Substitutions in a minibinder against a Rhodothermus DUF2383 domain-containing protein

Target sequence: MASLKELIFNKGGIGKSLSRQETVERINPLIREHIALNHQHDYVIRTIGDAEIAERLEQFQKIARVDVGKLAEVVFSAGGTAYSGVDMEPDDFNLGTDPAEMIHRLLEAERRFLQLVNDELKLNHQIRTKAVLNLVRQHSEERLRYLQEVARRYPKPATLATS

Starting 79-residue binder: SDDDEDEDLLAERSTALFEAYTEPIEKSKDDPALVERNLESFRRSLIAAAASIDEDEEDKEYNAKRADHMVPIMRSLFR

Here is the predicted structure of the unmutated complex.
Amino acid sequence: MASLKELIFNKGGIGKSLSRQETVERINPLIREHIALNHQHDYVIRTIGDAEIAERLEQFQKIARVDVGKLAEVVFSAGGTAYSGVDMEPDDFNLGTDPAEMIHRLLEAERRFLQLVNDELKLNHQIRTKAVLNLVRQHSEERLRYLQEVARRYPKPATLATS
Amino acid sequence: SDDDEDEDLLAERSTALFEAYTEPIEKSKDDPALVERNLESFRRSLIAAAASIDEDEEDKEYNAKRADHMVPIMRSLFR
């Protein structure tokens, strides 16, 4: 039988959900990545010069901002302090000025983010945390599908292509 | 337990208020004074919504701390 100290400081054994402390440690880096992704989307919105793309991405951003809030609530409910993004500068998320480069770099950023969400869903997070992660995944998948559609209209730049 | 249900309801209402305030703050982003007024309204709304669930004074302090943490997040999303 595990000691009382082991039960109090359990870091997730087989068959047990992640502890509140483990939840905070896992979700805060995801909040950081999501805020960074939001800034990359905002960069493309203001820089791409294509009103249809900018409008569609702005529609996605309305949901994406709420998703950050949902992740922050998971951290607060677990007793932690959510990463806030106050140390980020939006201008640090420059994706270049070429439309094809912007689109393909944003597409790759979304793929990496979706992979991070999928990796978190492999862990035995608490049910409430999994519910939020599944919504975040769904919304990322919707953005990814759109970015894949746009990317077909913009030839992949030589700097991103594998020959 | 009753505490877990209250926490779930608090989180649900907090998220709904977060969502409701994204549009006013987005529309005001070119006016820093108006952004700050909207952020303060957001903070106060979070506290008021939590008070309708539990009137315990300890919970009021916790909910004020939660609101104070949510404001920087909202601000950073629209910088």
């Amino acid at each position: 039988m595990a000691s009382l100290k082991e039960l109090i400081f359990n870091k997730g054994g087989i068959g047990k959900s992640l502890s509140r402390q483990e939840t905070v440690e896992r979700i805060n880096p995801l909040i950081r990545e999501h805020i960074a992704l939001n800034h990359q989307h905002d960069y493309v919105i203001r820089t791409i010069g294509d009103a249809e793309i900018a409008e569609r991405l702005e529609q996605f951003q309305k949901i994406a901002r709420v998703d950050v809030g949902k992740l922050a609530e998971v951290v607060f409910s677990a007793g932690g302090t959510a990463y806030s993004g106050v140390d980020m500068e939006p201008d640090d998320f420059n994706l270049g000025t070429d439309p094809a480069e912007m689109i393909h770099r944003l597409l790759e950023a979304e793929r990496r983010f979706l992979q991070l969400v999928n990796d978190e869903l492999k862990l035995n997070h608490q049910i409430r945390t999994k519910a939020v992660l599944n919504l975040v995944r769904q919304h990322s998948e919707e953005r990814l599908r759109y970015l894949q559609e746009v990317a077909r209209r913009y030839p992949k730049p030589a700097t991103l292509a594998t020959s | 337990s009753d505490d877990d249900e209250d926490e779930d309801l608090l989180a649900e209402r907090s998220t709904a208020l977060f969502e409701a305030y994204t549009e006013p703050i987005e529309k005001s982003k070119d006016d820093p004074a108006l952004v700050e007024r909207n952020l303060e309204s957001f903070r106060r709304s979070l506290i008021a919504a939590a008070a309708s669930i539990d009137e315990d004074e300890e919970d009021k302090e916790y909910n004020a701390k939660r609101a104070d943490h949510m404001v920087p997040i909202m601000r950073s999303l629209f910088r």

All structures and effects on binding are computed, and none has been tested experimentally.

1. The H69Q/M70N design is predicted to bind better than the starting binder. In helix 3, Gln69 retains the histidine's contacts with target Phe76 and Thr81. Met70 lies against target Gly69 and Ala72, whereas Asn70 meets target Phe76 and hydrogen-bonds to target Glu73, as binder Ser14 ceases to. An amide plausibly suits this partly charged surface, though neither substitution is isolated. Both carry forward, and this design becomes the reference.

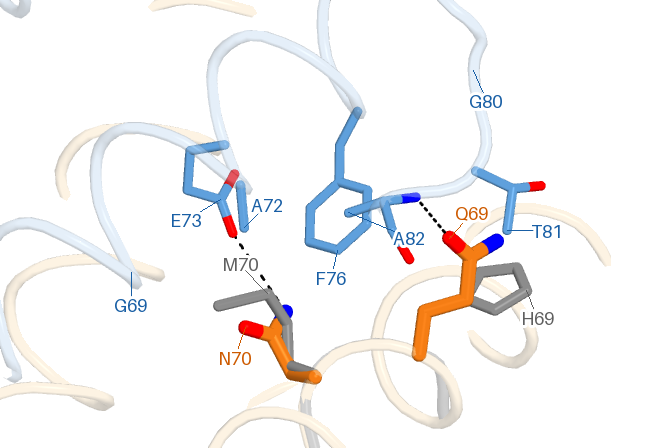
H69Q and M70N near target Glu73, Phe76 and Thr81, with old side chains gray, new ones orange and target residues blue. Dashes in these pictures mark polar contacts in a single prediction; the description keeps to bonds found in a majority of the models.

2. With F18S/Q69M/L77T/R79V, predicted target engagement is greatly reduced, and no reliable pose emerges. In the reference, binder Phe18 covers target Val66 and Gly69, and binder Leu77 rests against target Arg65 and Val68. Small polar replacements probably leave these patches poorly covered.

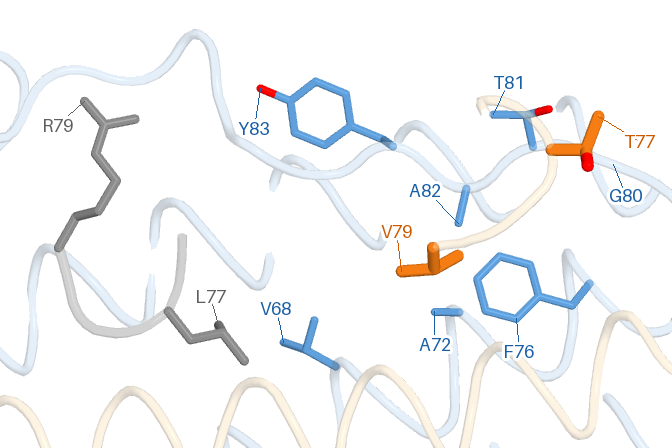
L77T and R79V overlaid on the reference pose, near target Val68, Phe76 and Tyr83.

3. Under E7K/E19Y/E26D/R79D, expected binding falls sharply. The complex cannot be placed with confidence. Charge reversal may contribute: binder Arg79 pairs with target Glu89, which aspartate would repel, while lysine replaces the Glu7 that hydrogen-bonds to target Ser77.

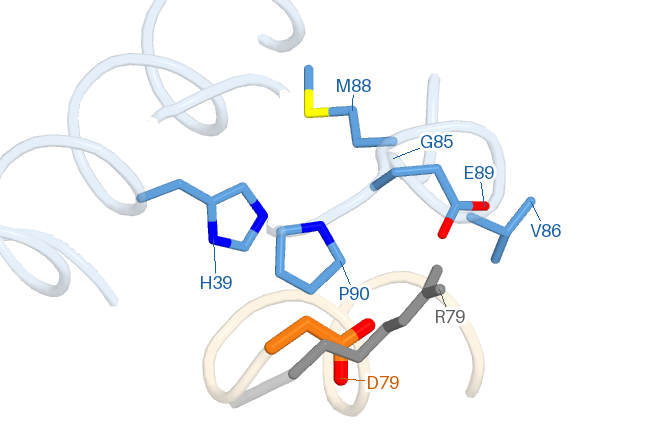
R79D superposed on the reference pose, beside target Val86, Met88 and Glu89.

4. For E7D/F78W, modeled binding worsens markedly. The shorter Asp7 in helix 1 loses target Ser77 and only grazes target Arg128. Trp78 lies against target Arg65 as phenylalanine does, but the salt bridge from binder Glu26 to that arginine disappears, as does the hydrogen bond from binder Arg66 to target Ser77. Either substitution could be responsible.

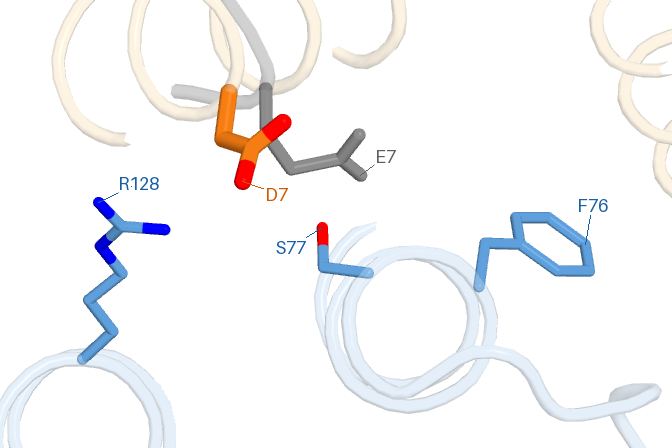
E7D with target Phe76, Ser77 and Arg128.

5. The A11L/E19Y design is predicted to be a far worse binder than the reference. Leu11 reaches target Lys70 and Glu73, where alanine makes little contact, and Tyr19 keeps the glutamate's contact with target Val66. Binder Glu26 again loses its salt bridge to target Arg65, suggesting that extra bulk on helix 1 disturbs its seating.

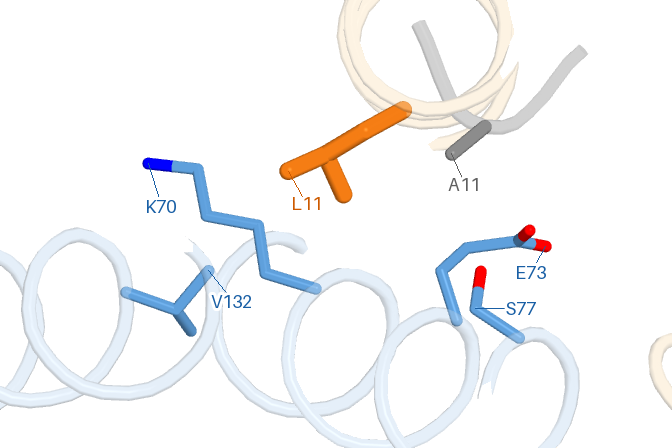
A11L with target Lys70, Glu73, Ser77 and Val132.

6. The computed effect of D8K/E26K/R66Y/F78W is a large loss of engagement. No dependable binding mode results. Lysines replace the acids that pair with target Arg128 and Arg65, inviting repulsion, and tyrosine cannot reproduce the salt bridge from binder Arg66 to target Glu73.

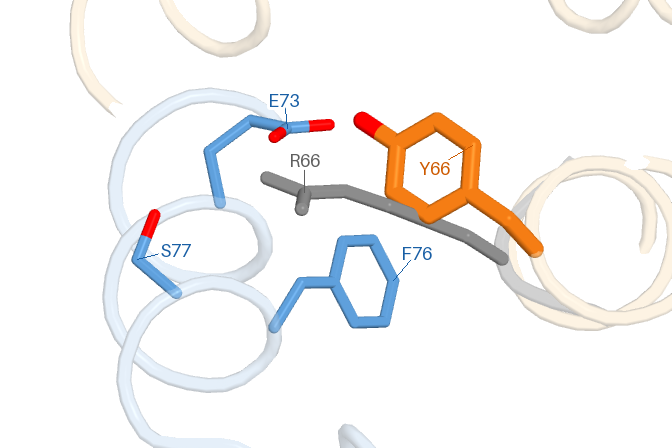
R66Y overlaid on the reference pose, with target Glu73, Phe76 and Ser77.

7. With D8W/E26Y/R66K/P72W, predicted binding drops steeply, leaving the pose unresolved. Aromatic rings at binder positions 8 and 26 offer no negative charge to target Arg128 and Arg65. Tryptophan also adds bulk where binder Pro72 meets target Ser84. Their separate costs are unknown.

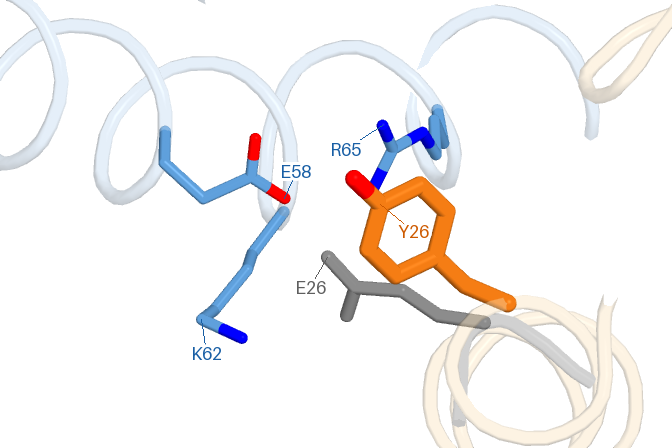
E26Y superposed on the reference pose, with target Glu58, Lys62 and Arg65.

8. For D4S/E26K/R66M/N70K, expected binding deteriorates severely. The model gives no trustworthy placement. Binder Asp4 only brushes target Arg128, so likelier causes are the positive charge facing target Arg65 at binder position 26 and the inability of Met66 to form a salt bridge with target Glu73.

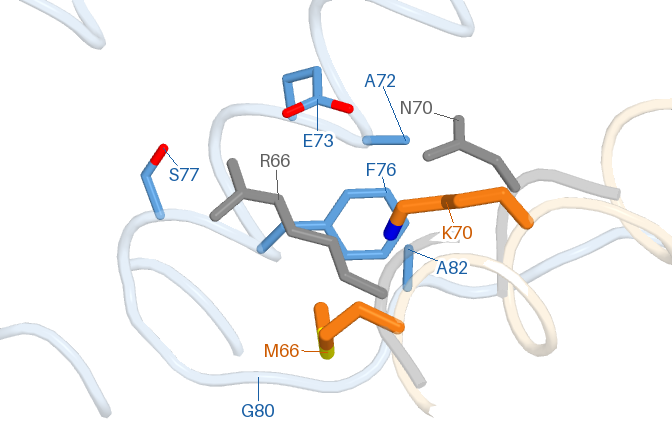
N70K and R66M overlaid on the reference pose, near target Glu73, Phe76 and Ser77.

9. The R66K/S76L design is modeled as a much poorer binder, without a settled pose. Lysine preserves charge but lacks the broad guanidinium group of binder Arg66, which engages target Glu73, Phe76 and Ser77. Leucine cannot supply the side-chain hydrogen bond from binder Ser76 to the target Ser84 backbone, and may crowd target Gly85.

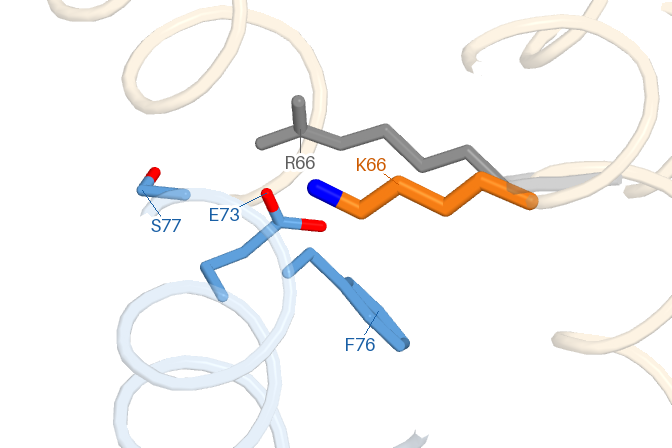
R66K superposed on the reference pose, with target Glu73, Phe76 and Ser77.

10. The predicted effect of E7P/R66E/I73T/R79A is strongly reduced engagement, and the binding mode is uncertain. Glu66 would face the like charge of target Glu73. Proline may distort helix 1, and threonine offers target Ser84 less nonpolar surface than binder Ile73 does.

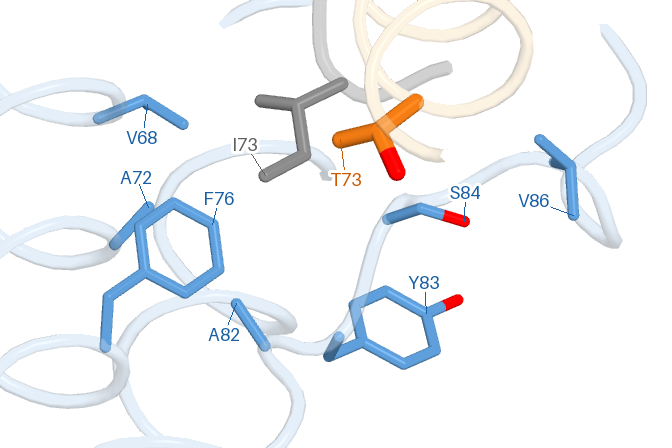
I73T overlaid on the reference pose, near target Val68, Tyr83 and Ser84.

11. Under F18W/E19D/E26A/L77Y, computed binding falls substantially. No well-defined complex is obtained. Alanine removes the charge paired with target Arg65, while the larger Trp18 and Tyr77 may fit poorly over target Val66 and Val68, respectively.

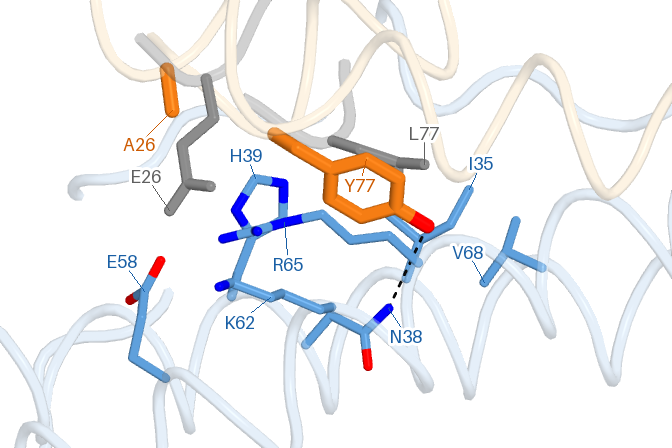
L77Y and E26A near target Ile35, Lys62, Arg65 and Val68.

12. For N70K/S76A/F78I/R79K, predicted binding worsens greatly. Lys70 forms a salt bridge with target Glu73, and Lys79 preserves the arginine's bonds to target Glu89 and the backbone of target Val86 and Met88. However, Ala76 loses the serine's hydrogen bonds to target His39 and Ser84, and Ile78 lacks the phenylalanine's contact with target Arg65. Binder Phe18 also leaves target Val66. These losses apparently outweigh the new charge pair.

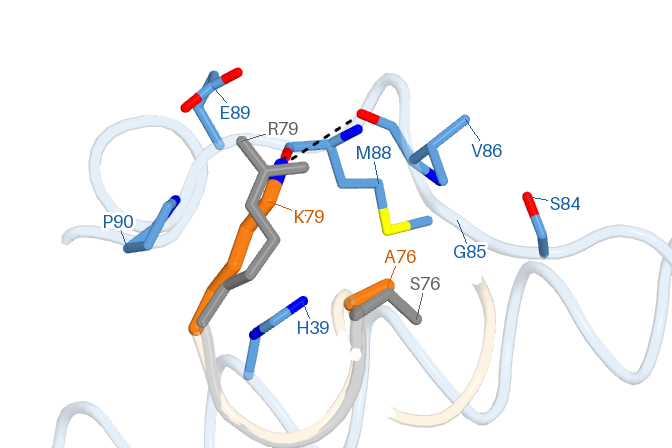
R79K and S76A near target His39, Ser84, Val86 and Glu89.

13. The E19S/I73E design is expected to bind far less well than the reference, and its placement is unreliable. Serine may be too short to reach target Val66 as binder Glu19 does. Glutamate puts a charge where binder Ile73 lies against target Ser84, probably at a desolvation cost.

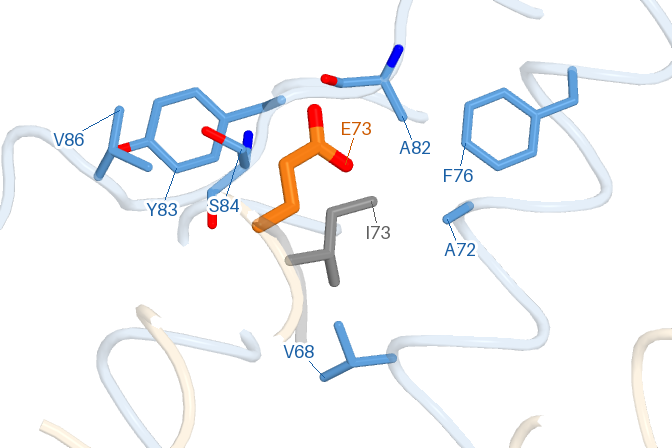
I73E superposed on the reference pose, near target Val68, Tyr83 and Ser84.

14. With D8N/T15L/E26N/R66K, modeled engagement is heavily reduced, and no pose is convincing. The asparagines remain polar but cannot form salt bridges with target Arg128 and Arg65. Leucine enlarges binder Thr15 beside target Lys70. Every design carrying Lys66 so far lacks a reliable pose, though always with other substitutions present.

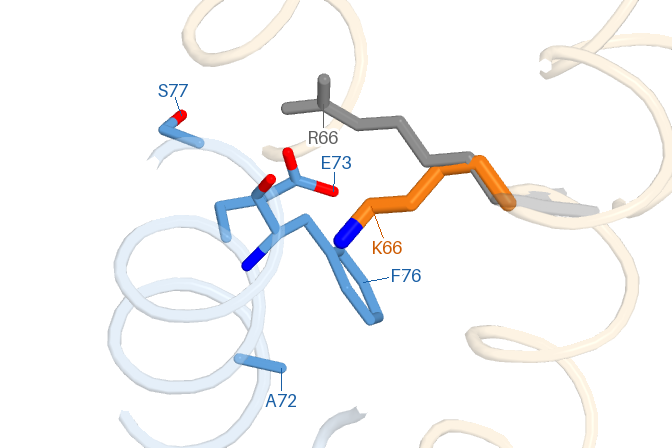
R66K overlaid on the reference pose, with target Ala72, Glu73, Phe76 and Ser77.

15. Under E7D/S76P, predicted binding declines sharply. The binder shifts: Asp7 trades target Ser77 for a salt bridge with target Arg20, and Pro76 loses the serine's hydrogen bonds, only skimming target Arg65. Binder Asp8, Thr15 and Glu19 lose contacts as well. Proline may disrupt helix 3, but E7D also appears in design 4, so the cause is ambiguous.

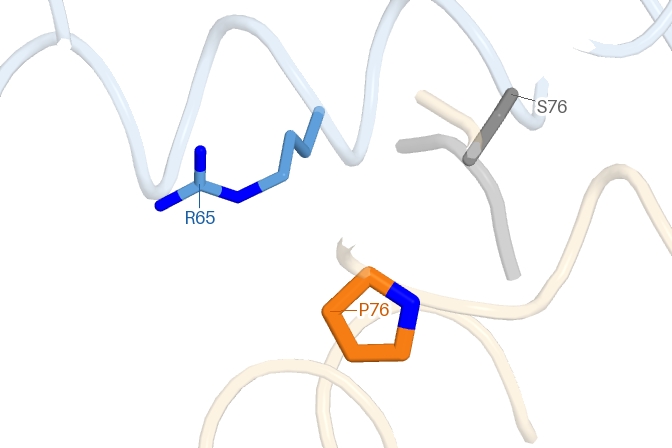
S76P near target Arg65, with the reference binder superposed on the new pose.

16. For E19G/Q69I/P72Q/L77F, computed binding worsens. Ile69 adds contact with target Ala82, Gln72 hydrogen-bonds to target Ser84, and Phe77 keeps the leucine's partners. Conversely, Gly19 nearly loses target Val66, and binder Asn70 leaves target Phe76. Those losses, or glycine's low helix propensity, may offset the gains.

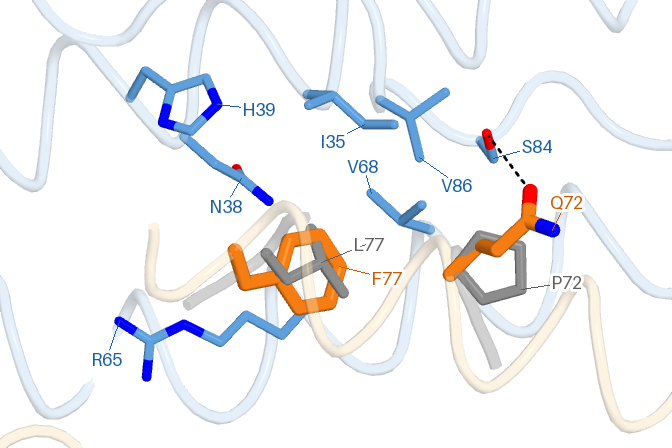
L77F and P72Q near target Arg65, Val68, Ser84 and Val86.

17. The P72M/R79F design is predicted to bind about as well as the reference, which is retained. Met72 contacts target Val86 in place of Ser84. At the binder's C terminus, Phe79 makes no persistent contact, giving up the arginine's backbone hydrogen bonds and its salt bridge to target Glu89. These bonds therefore seem dispensable, unless other changes compensate.

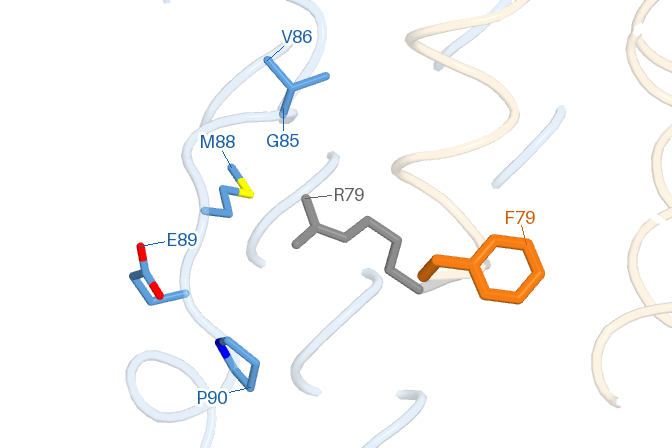
R79F near target Val86, Met88, Glu89 and Pro90.

18. The predicted effect of A11S/D54S/Y62W/P72K is improved engagement. Trp62 lies against target Phe76 and Gly79, whereas tyrosine only grazes the former; the larger ring plausibly covers this patch better. Ser11 gains a hydrogen bond to target Arg128, and Lys72 contacts target Val86 in place of Ser84. Binder loop position 54 stays clear of the target, and binder Arg66 loses its bond to target Ser77. No substitution can be credited individually, and all four are kept.

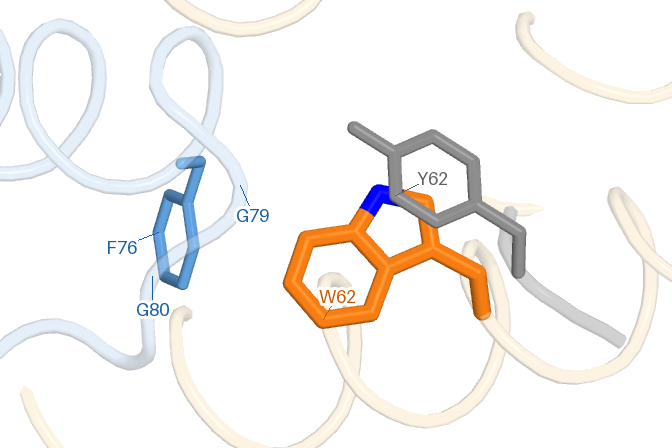
Y62W with target Phe76, Gly79 and Gly80.

Design 18, which also carries H69Q/M70N, is the best overall. Its interface is modeled with confidence, and it is predicted to bind far better than the starting binder.

Final sequence: SDDDEDEDLLSERSTALFEAYTEPIEKSKDDPALVERNLESFRRSLIAAAASISEDEEDKEWNAKRADQNVKIMRSLFR

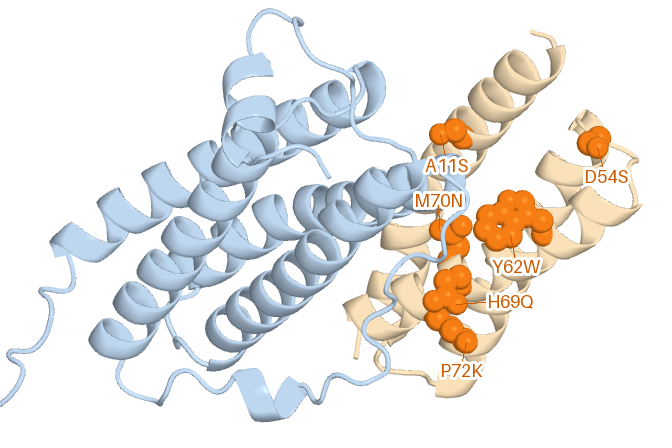
The final complex, with the target pale blue, the binder pale orange and side chains that differ from the start as orange spheres.

The predictions favor the following features, each inferred from substitutions made in groups. Binder helix 1 should present acids to the target's basic residues: Asp8 to Arg128, and Glu26 to Lys62 and Arg65. Between them, binder Phe18 and Glu19 cover target Val66, a small polar residue suits position 11, and Glu7 reaches target Ser77.

On binder helix 3, Arg66 pairs with target Glu73 and joins a large aromatic residue at 62 and amides at 69 and 70 around target Phe76. Binder Ile73 and the small, hydrogen-bonding Ser76 meet the target loop at Ser84, while the nonpolar Leu77 and Phe78 lie against target Arg65. Binder positions 72 and 79 appear more tolerant.

The models disfavor removing or reversing charge at binder positions 8, 26 and 66, exchanging Arg66 even for lysine, shortening Glu7, replacing Ser76, and making positions 73 or 77 polar.